User: What chemical problem does this site on the SnoaL-like domain-containing protein from Bacteroidota pose for a minibinder?

Target: MTLTFCACNQDRIPAEDTVNTHSALINEYFDNFNQHDWKSMAAMYSDTAAFKDPSLGQGLVYQTHEQIIHKYTALQQGIPDVNDTIINMYPSGDDYMIVEFISRGTLPDSTTFTLPICSIFKIENGKITNDFTYYNNSGEK

Starting binder: NPGETEEEREIREYLIGLILKLYAVDHGVESEEGKRKYEKLEKKLKGMSVSELNDYLIRNFRF

Here is the predicted structure of the unmutated complex.
């Protein structure tokens, strides 16, 4: 049931509608990822997005769309069947979506991998502004 | 590497190139410190088997 408030502030939108909008955005993100449409995927981020990611070193690293596209284009060369399957989504407030997913692919020697990943997406004005990703990493960089 | 087949050597060299390319994209290699870290990584990777390179790839780059 979609609820529209007729209180003293008619521009209020129920949290359910925001959650549904953000869930759809995350599904679109993973659809773009799984089609290897890196340009469309990168366009879902703000012009400069903040990342926390073991692969990028310690702390916040800011990336442009071009940097995101270049990274995943290179990744696809080595793992042409890379695929990320959403397992769970957890909304946190209006701005955050926590996503558990499994990454799979075939390595150049024909062995396969399965890697559980958790990402925390911050969504502002229909764009991902923060992407904090956690997975089983080799530790120190 | 001693004991490896030609196919294993080709796969290993491909993985090394891929890892170094991903590293350069993620960290940049234009500064002297960046070049030194890249070269240090390259030397480390050249000592790895295919199995070790596979593990390095899946544990050090976001998918």
């Amino acid at each position: 049931m979609t609820l529209t408030f007729c209180a003293c502030n008619q521009d209020r939108i129920p949290a359910e509608d925001t959650v549904n909008t953000h869930s759809a955005l995350i599904n679109e993100y993973f659809d773009n990822f799984n089609q290897h449409d890196w340009k469309s995927m990168a366009a879902m981020y703000s012009d400069t997005a903040a990342f926390k990611d073991p692969s990028l070193g310690q702390g916040l690293v800011y990336q442009t769309h071009e940097q995101i596209i270049h990274k995943y284009t290179a990744l696809q060369q080595g793992i042409p069947d890379v695929n990320d399957t959403i397992i769970n989504m957890y909304p946190s407030g209006d701005d955050y979506m926590i996503v558990e997913f499994i990454s799979r692919g075939t390595l150049p020697d024909s062995t396969t991998f399965t890697l559980p990943i958790c990402s925390i997406f911050k969504i502002e004005n229909g764009k991902i502004t923060n992407d904090f990703t956690y997975y089983n990493n080799s530790g120190e960089k | 590497n001693p004991g490896e087949t030609e196919e294993e050597r080709e796969i290993r060299e491909y993985l090394i190139g891929l890892i170094l390319k991903l590293y350069a994209v993620d960290h940049g290699v234009e500064s002297e410190e960046g070049k030194r870290k890249y070269e240090k990584l390259e030397k480390k990777l050249k000592g790895m088997s295919v199995s070790e390179l596979n593990d390095y790839l899946i544990r050090n780059f976001r998918f």

Expert: It mixes greasy and polar surfaces. The target offers hydrophobic Leu75, Ile79, Leu107, Phe113 and Leu115 alongside charged Asp53, Lys71 and Asp131, so a binder must cover the former without stranding the latter. This one presents its first and third helices and its tail. All structures and outcomes here come from computation, and none has been checked by experiment.

Each variant is compared with the parent, the best design so far. Replacements are in the binder, and the residues they contact are the target's.

User: What does I58M/F61M do? Ile58 rests on Leu107 and Phe113, while Phe61 only grazes Ser55 and Tyr135.

Expert: Predicted binding is weaker. Met58 keeps both partners, and Met61 reaches Leu75 and Ile79 while its backbone hydrogen-bonds to Ser55 and Tyr135. However, binder residues 22, 26 and 27 lose contacts, which may outweigh those gains.

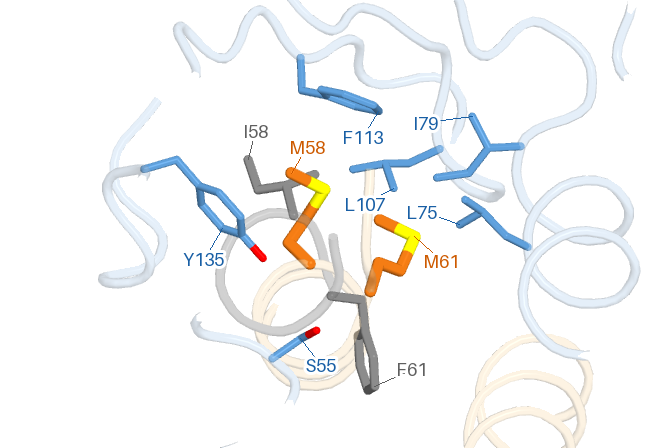
I58M/F61M near Leu75, Ile79 and Phe113, with old side chains gray, new ones orange and target residues blue. The close-ups each come from a single predicted structure, whose polar contacts are dashed; the text counts only contacts that most of the models share.

User: And V25A/F63Y? Val25 touches His70 and Lys71, and Phe63 lies against Leu75, Ile79, Ser103, Phe113 and Leu115.

Expert: The pair is predicted to impair binding severely. Ala25 retains only His70. Tyr63 settles elsewhere, among Phe33, Tyr72 and Phe101, and hydrogen-bonds to Asp84. Leaving the original hydrophobic patch is plausibly costly.

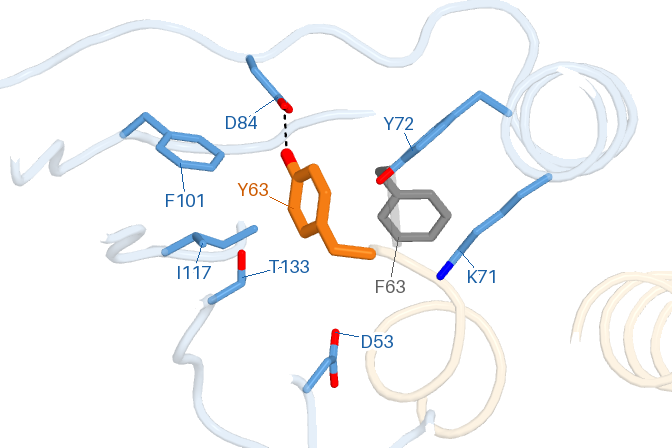
F63Y near Tyr72, Asp84 and Phe101, with the old binder overlaid on the new pose.

User: In N60T/R62H, Asn60 starts with a hydrogen bond to Ser138. Arg62 contacts Asp53, Thr133 and Tyr135, hydrogen-bonds to Tyr72 and forms a salt bridge with Asp131. What happens?

Expert: This variant is less likely to bind, by the model. Thr60 loses the Ser138 bond. His62 bonds to Asp53, but being shorter and mostly uncharged, it probably cannot substitute for arginine at Asp131.

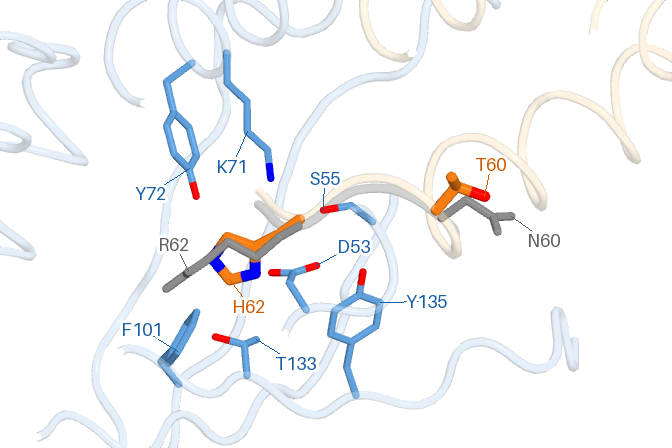
N60T/R62H with Asp53, Ser55, Tyr72 and Thr133.

User: What about L15I/L22E, where Leu15 meets Pro108 and Leu22 meets Ala74 and Leu75?

Expert: It is predicted to be tolerated, with no real gain, so the parent stays. Ile15 keeps Pro108, and Glu22 trades Leu75 for a hydrogen bond to His70. The binder shifts, perhaps accommodating the charge.

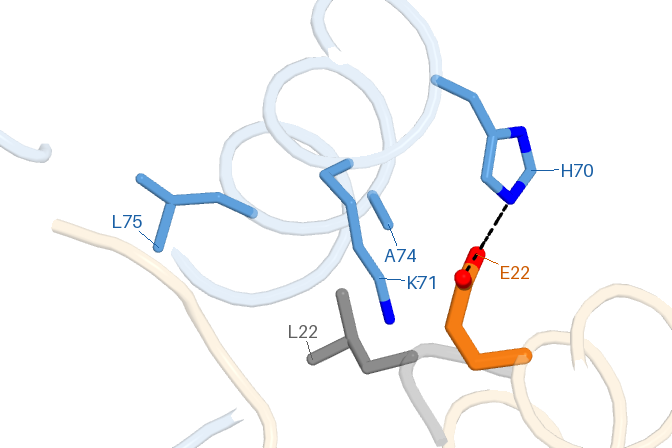
L22E beside His70, Ala74 and Leu75.

User: Neither Lys44 nor Glu52 has a steady target contact. How does K44R/E52Q fare?

Expert: Predicted binding is stronger, and this becomes the parent. Arg44 in the second helix hydrogen-bonds to the backbone of the target's terminal Lys141, which the binder's Tyr56 now touches too. Gln52 makes no steady contact. Arginine's reach may help, though removing a negative charge could also contribute.

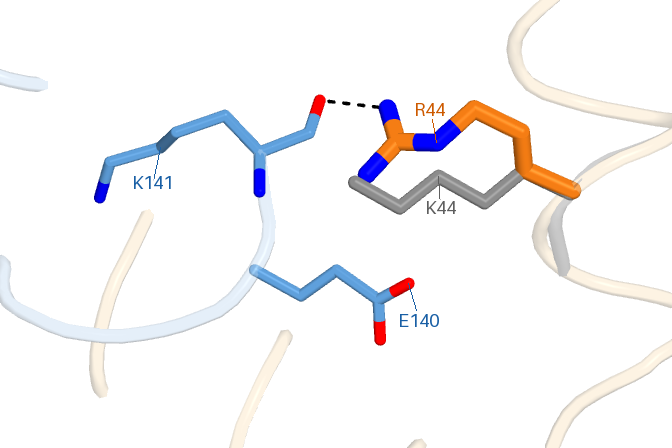
K44R beside Glu140 and Lys141.

User: Consider M48R/R62Y. Met48 brushes Glu140, and Arg62 now bonds to Tyr29 and Thr133 while pairing with Asp131.

Expert: The model expects this to destabilize the complex. Arg48 bonds to the Lys141 backbone, and Tyr62 moves toward Leu56 and Lys71, bonding to the target's Gln63. These contacts apparently do not repay the lost salt bridge and hydrogen bonds.

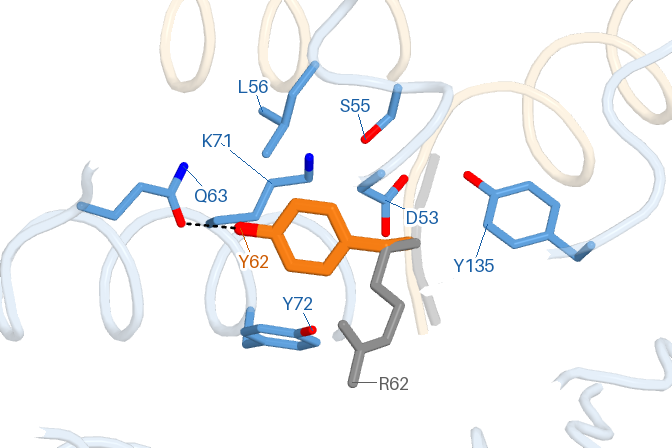
R62Y among Asp53, Leu56, Gln63 and Lys71.

User: What of R44K/R59Y? Arg44 holds Lys141, and Arg59 lies along Asn136, Asn137 and Ser138.

Expert: Binding is predicted to be weaker. Tyr59 keeps a backbone bond to Asn137 and exchanges Ser138 for Leu115. Lys44 has no steady partner, and binder residues 56 and 60 also release Lys141, suggesting a looser hold on the target's tail.

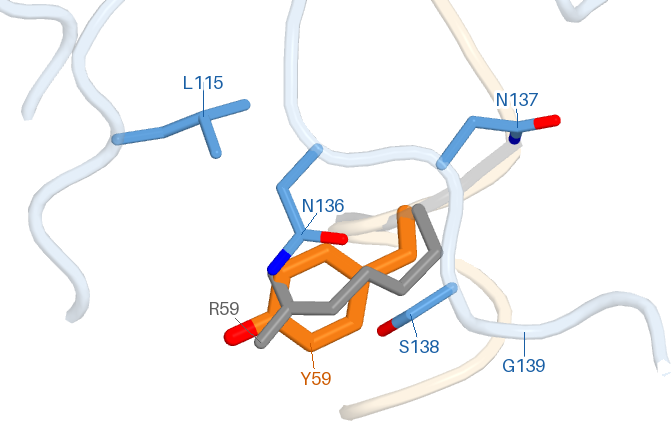
R59Y with Leu115, Asn136, Asn137 and Ser138.

User: How about L22R/R44E, replacing the leucine on Ala74 and Leu75 and the arginine on Lys141?

Expert: It is far less likely to bind, by the model, and no reliable arrangement emerges. Arg22 could be repelled by the target's Lys71, and Glu44 by Glu140, but both ideas are conjecture.

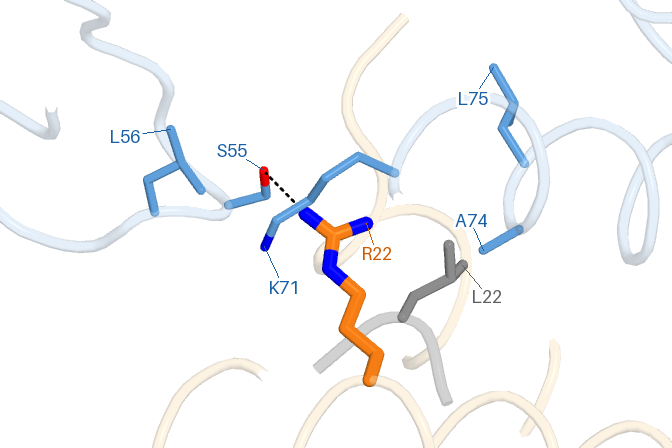
L22R with Lys71, Ala74 and Leu75.

User: In the parent, Asp26 touches Leu56 and pairs with Lys71, while Ile58 touches Phe113. What does D26N/I58L do?

Expert: It is predicted to improve binding, and both replacements carry forward. Asn26 swaps the salt bridge for a hydrogen bond to the Ser55 backbone. Leu58 spans Leu107, Phe113 and Leu115. A neutral amide may be easier to bury beside Leu56, and the broader hydrophobic contact may help, but their shares are unknown.

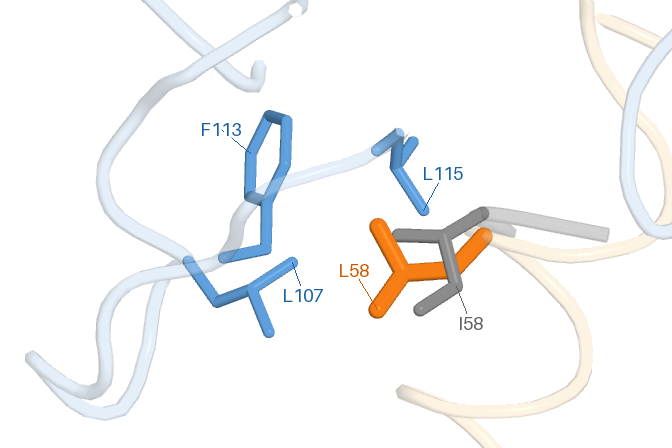
I58L against Leu107, Phe113 and Leu115.

User: And Y56K/F63I? Tyr56 skims Glu140, and Phe63 sits on Leu75, Phe113 and Leu115.

Expert: The predicted damage is large. Lys56 finds no steady partner, and Ile63 leaves the patch, making only glancing contact with Phe33 and Asp84. A small branched side chain probably cannot fill the ring's space.

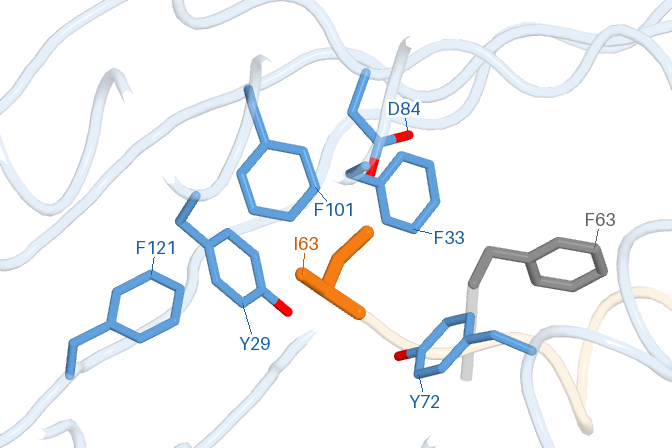
F63I near Phe33 and Asp84, with the old binder overlaid on the new pose.

User: I16V/F63I replaces that same ring along with Ile16, which has no steady target contact. What follows?

Expert: Predicted binding is much weaker. Val16 stays off the interface, and Ile63 lands on Lys71 and Tyr72, again away from the patch. Two large losses sharing F63I point toward that replacement, although it never appears alone.

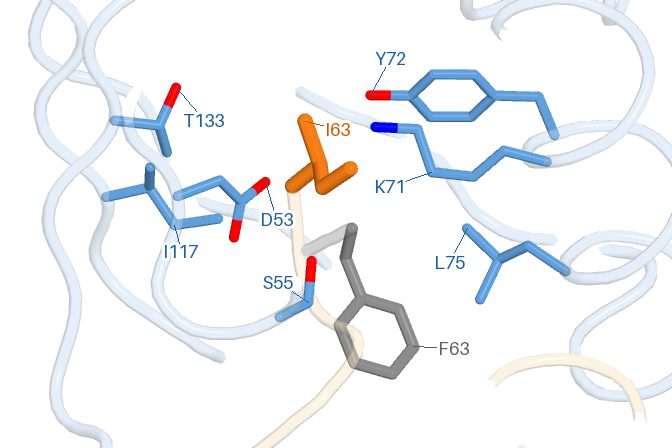
F63I with Lys71, Tyr72 and Leu75.

User: What about L18F/L58I? Leu18 touches only Gly78, and Leu58 covers Leu107, Phe113 and Leu115.

Expert: Predicted binding is essentially unchanged, and the parent is retained. Phe18 adds Leu75 and Ile79, while Ile58 keeps all three partners. The binder's Ile11 loses Pro108, but the contacts do not clearly explain why the extra coverage brings no gain.

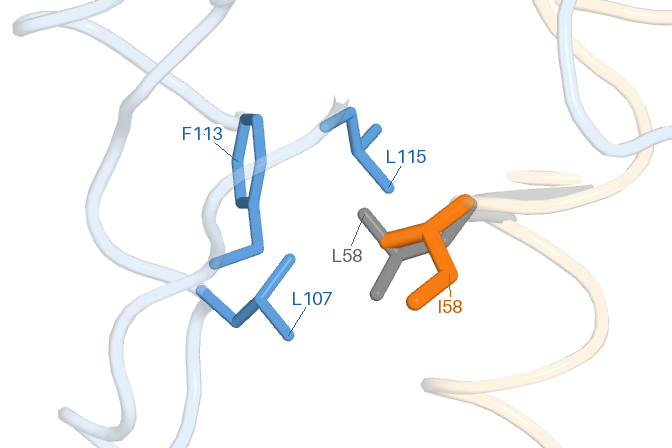
L58I against Leu107, Phe113 and Leu115.

User: In Y14F/L18F, Leu18 again starts on Gly78. Tyr14 touches Gly78 and Pro108 and bonds to the Gln77 backbone. How does it fare?

Expert: This is predicted to stabilize the complex, making it the new parent. Phe14 loses the hydrogen bond but keeps its packing. Phe18 covers Leu75, Gly78 and Ile79, and the binder's Phe63 gains Val82. Glycine's lack of a side chain probably leaves room for rings. Since L18F gives no gain alongside L58I, its effect may depend on the accompanying replacement.

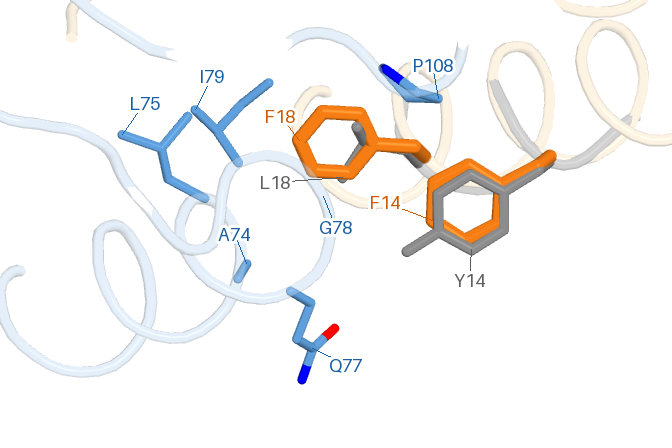
Y14F/L18F around Leu75, Gly78, Ile79 and Pro108.

User: What does L57I/R62L do? Leu57 lightly touches Ile79 and Leu107, while Arg62 bonds to Tyr29, Tyr72 and Thr133 and pairs with Asp131.

Expert: It is predicted to be very damaging. Ile57 remains marginal. Leu62 lies against Asp53, Thr133 and Tyr135 but cannot make arginine's side-chain bonds, so it probably covers polar groups without satisfying them.

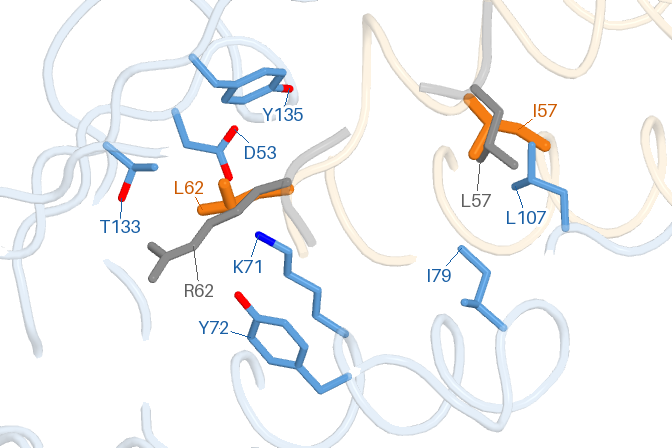
L57I/R62L with Asp53, Ile79, Leu107 and Thr133.

User: And N60V/R62E, which replaces that arginine and the asparagine bonded to Ser138?

Expert: By the model, binding becomes far less likely, with no dependable pose. Valine's side chain cannot hydrogen-bond, and glutamate would bring negative charge toward Asp53 and Asp131, a plausible source of repulsion.

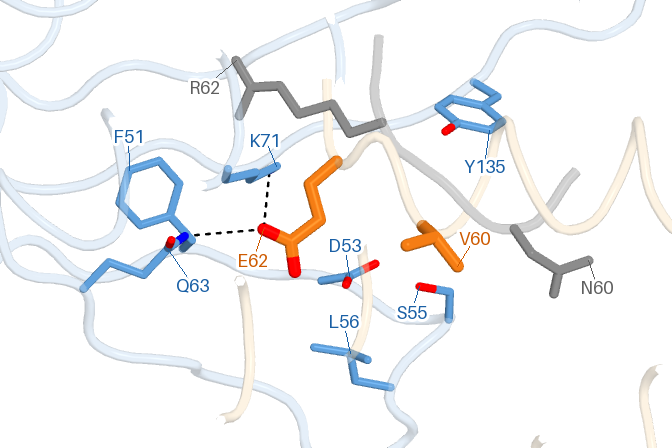
N60V/R62E with Asp53, Ser55 and Tyr135.

User: Ile11 contacts Pro108 and Asp109, and Leu58 has its three hydrophobic partners. What happens with I11N/L58Q?

Expert: Predicted binding is far weaker. Asn11 keeps only Asp109, and Gln58 only Phe113. Polar amides likely suit these nonpolar surfaces poorly.

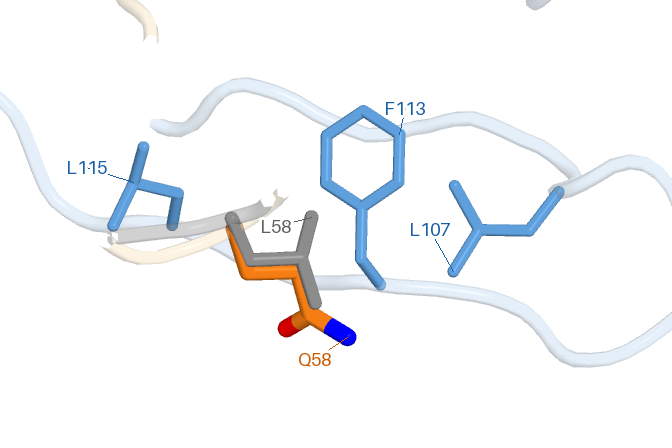
L58Q near Leu107, Phe113 and Leu115.

User: How does R59L/F63R fare? Arg59 makes backbone bonds to Asn137 and Ser138, and Phe63 touches Leu75, Ile79, Val82, Phe113 and Leu115.

Expert: The model predicts a strongly destabilized complex. Leu59 merely touches Asn137. Arg63 pairs with Asp84 and bonds to Tyr29 and Tyr72, while the binder's Arg62 loses Tyr29 and meets Phe113 and Leu115. The new polar bonds seemingly cannot compensate for removing the ring from its patch.

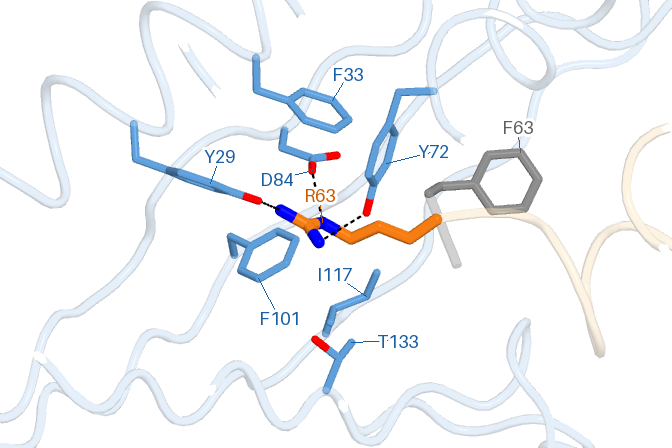
F63R among Tyr29, Tyr72, Asp84 and Phe101.

User: Arg44 now forms a salt bridge with Glu140, and Phe61 just brushes Ser55 and Tyr135. What about R44Y/F61D?

Expert: It is predicted to impair binding greatly, and the binder has no trustworthy placement. Tyrosine cannot form the salt bridge, and Asp61 might be repelled by Asp53. Phe61 could also support the binder's own shape, which target contacts would not reveal.

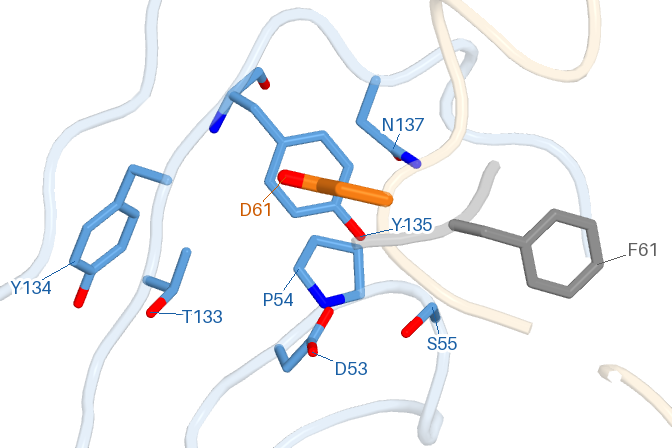
F61D near Asp53, Ser55 and Tyr135, with the variant overlaid on the parent's pose.

User: And L22A/L57S? Leu22 rests on Ala74 and Leu75, and Leu57 grazes Ile79 and Leu107.

Expert: Binding is predicted to be much weaker, without a credible pose. Shrinking both leucines may leave gaps at the interface or within the binder. Because a variant with Glu22 is tolerated, position 22 does not seem to demand leucine specifically.

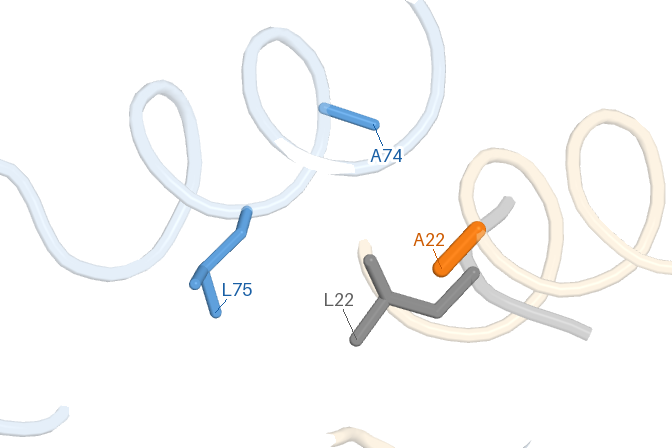
L22A beside Ala74 and Leu75.

User: Which design is best overall?

Expert: The one carrying Y14F/L18F/D26N/K44R/E52Q/I58L. Its predicted binding is far stronger than the starting binder's, and its modelled interface is confident.

Final binder: NPGETEEEREIREFLIGFILKLYAVNHGVESEEGKRKYEKLEKRLKGMSVSQLNDYLLRNFRF

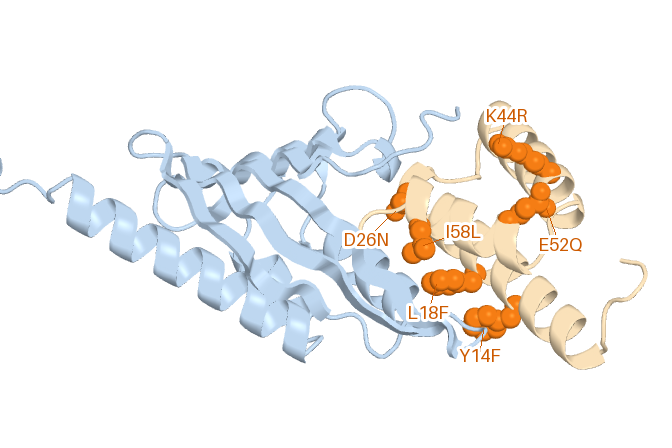
The final complex, with the target pale blue, the binder pale orange and side chains differing from the start as orange spheres.

User: What does this target want from a binder?

Expert: The predictions favor two complementary residues in the binder's tail. Arg62 supplies a long, positive hydrogen-bond donor for the target's Asp131, Tyr29, Tyr72 and Thr133. Phe63 supplies a nonpolar ring for Leu75, Ile79, Val82, Phe113 and Leu115. Every variant replacing either is predicted to bind more weakly.

Around them, the model favors leucine or isoleucine at binder position 58, phenylalanines at 14 and 18 over the target's Gly78, and hydrophobic contact from Ile11 to Pro108. At the edges, it favors the binder's Asn26 near Ser55, Arg44 near the target's acidic Glu140, and Arg59 and Asn60 along Asn137 and Ser138.

The predictions argue against polar side chains at binder positions 11 and 58, acids at 61 or 62, and shrinking Leu22 and Leu57 together. Because all replacements come in pairs, these preferences for individual positions remain inferences.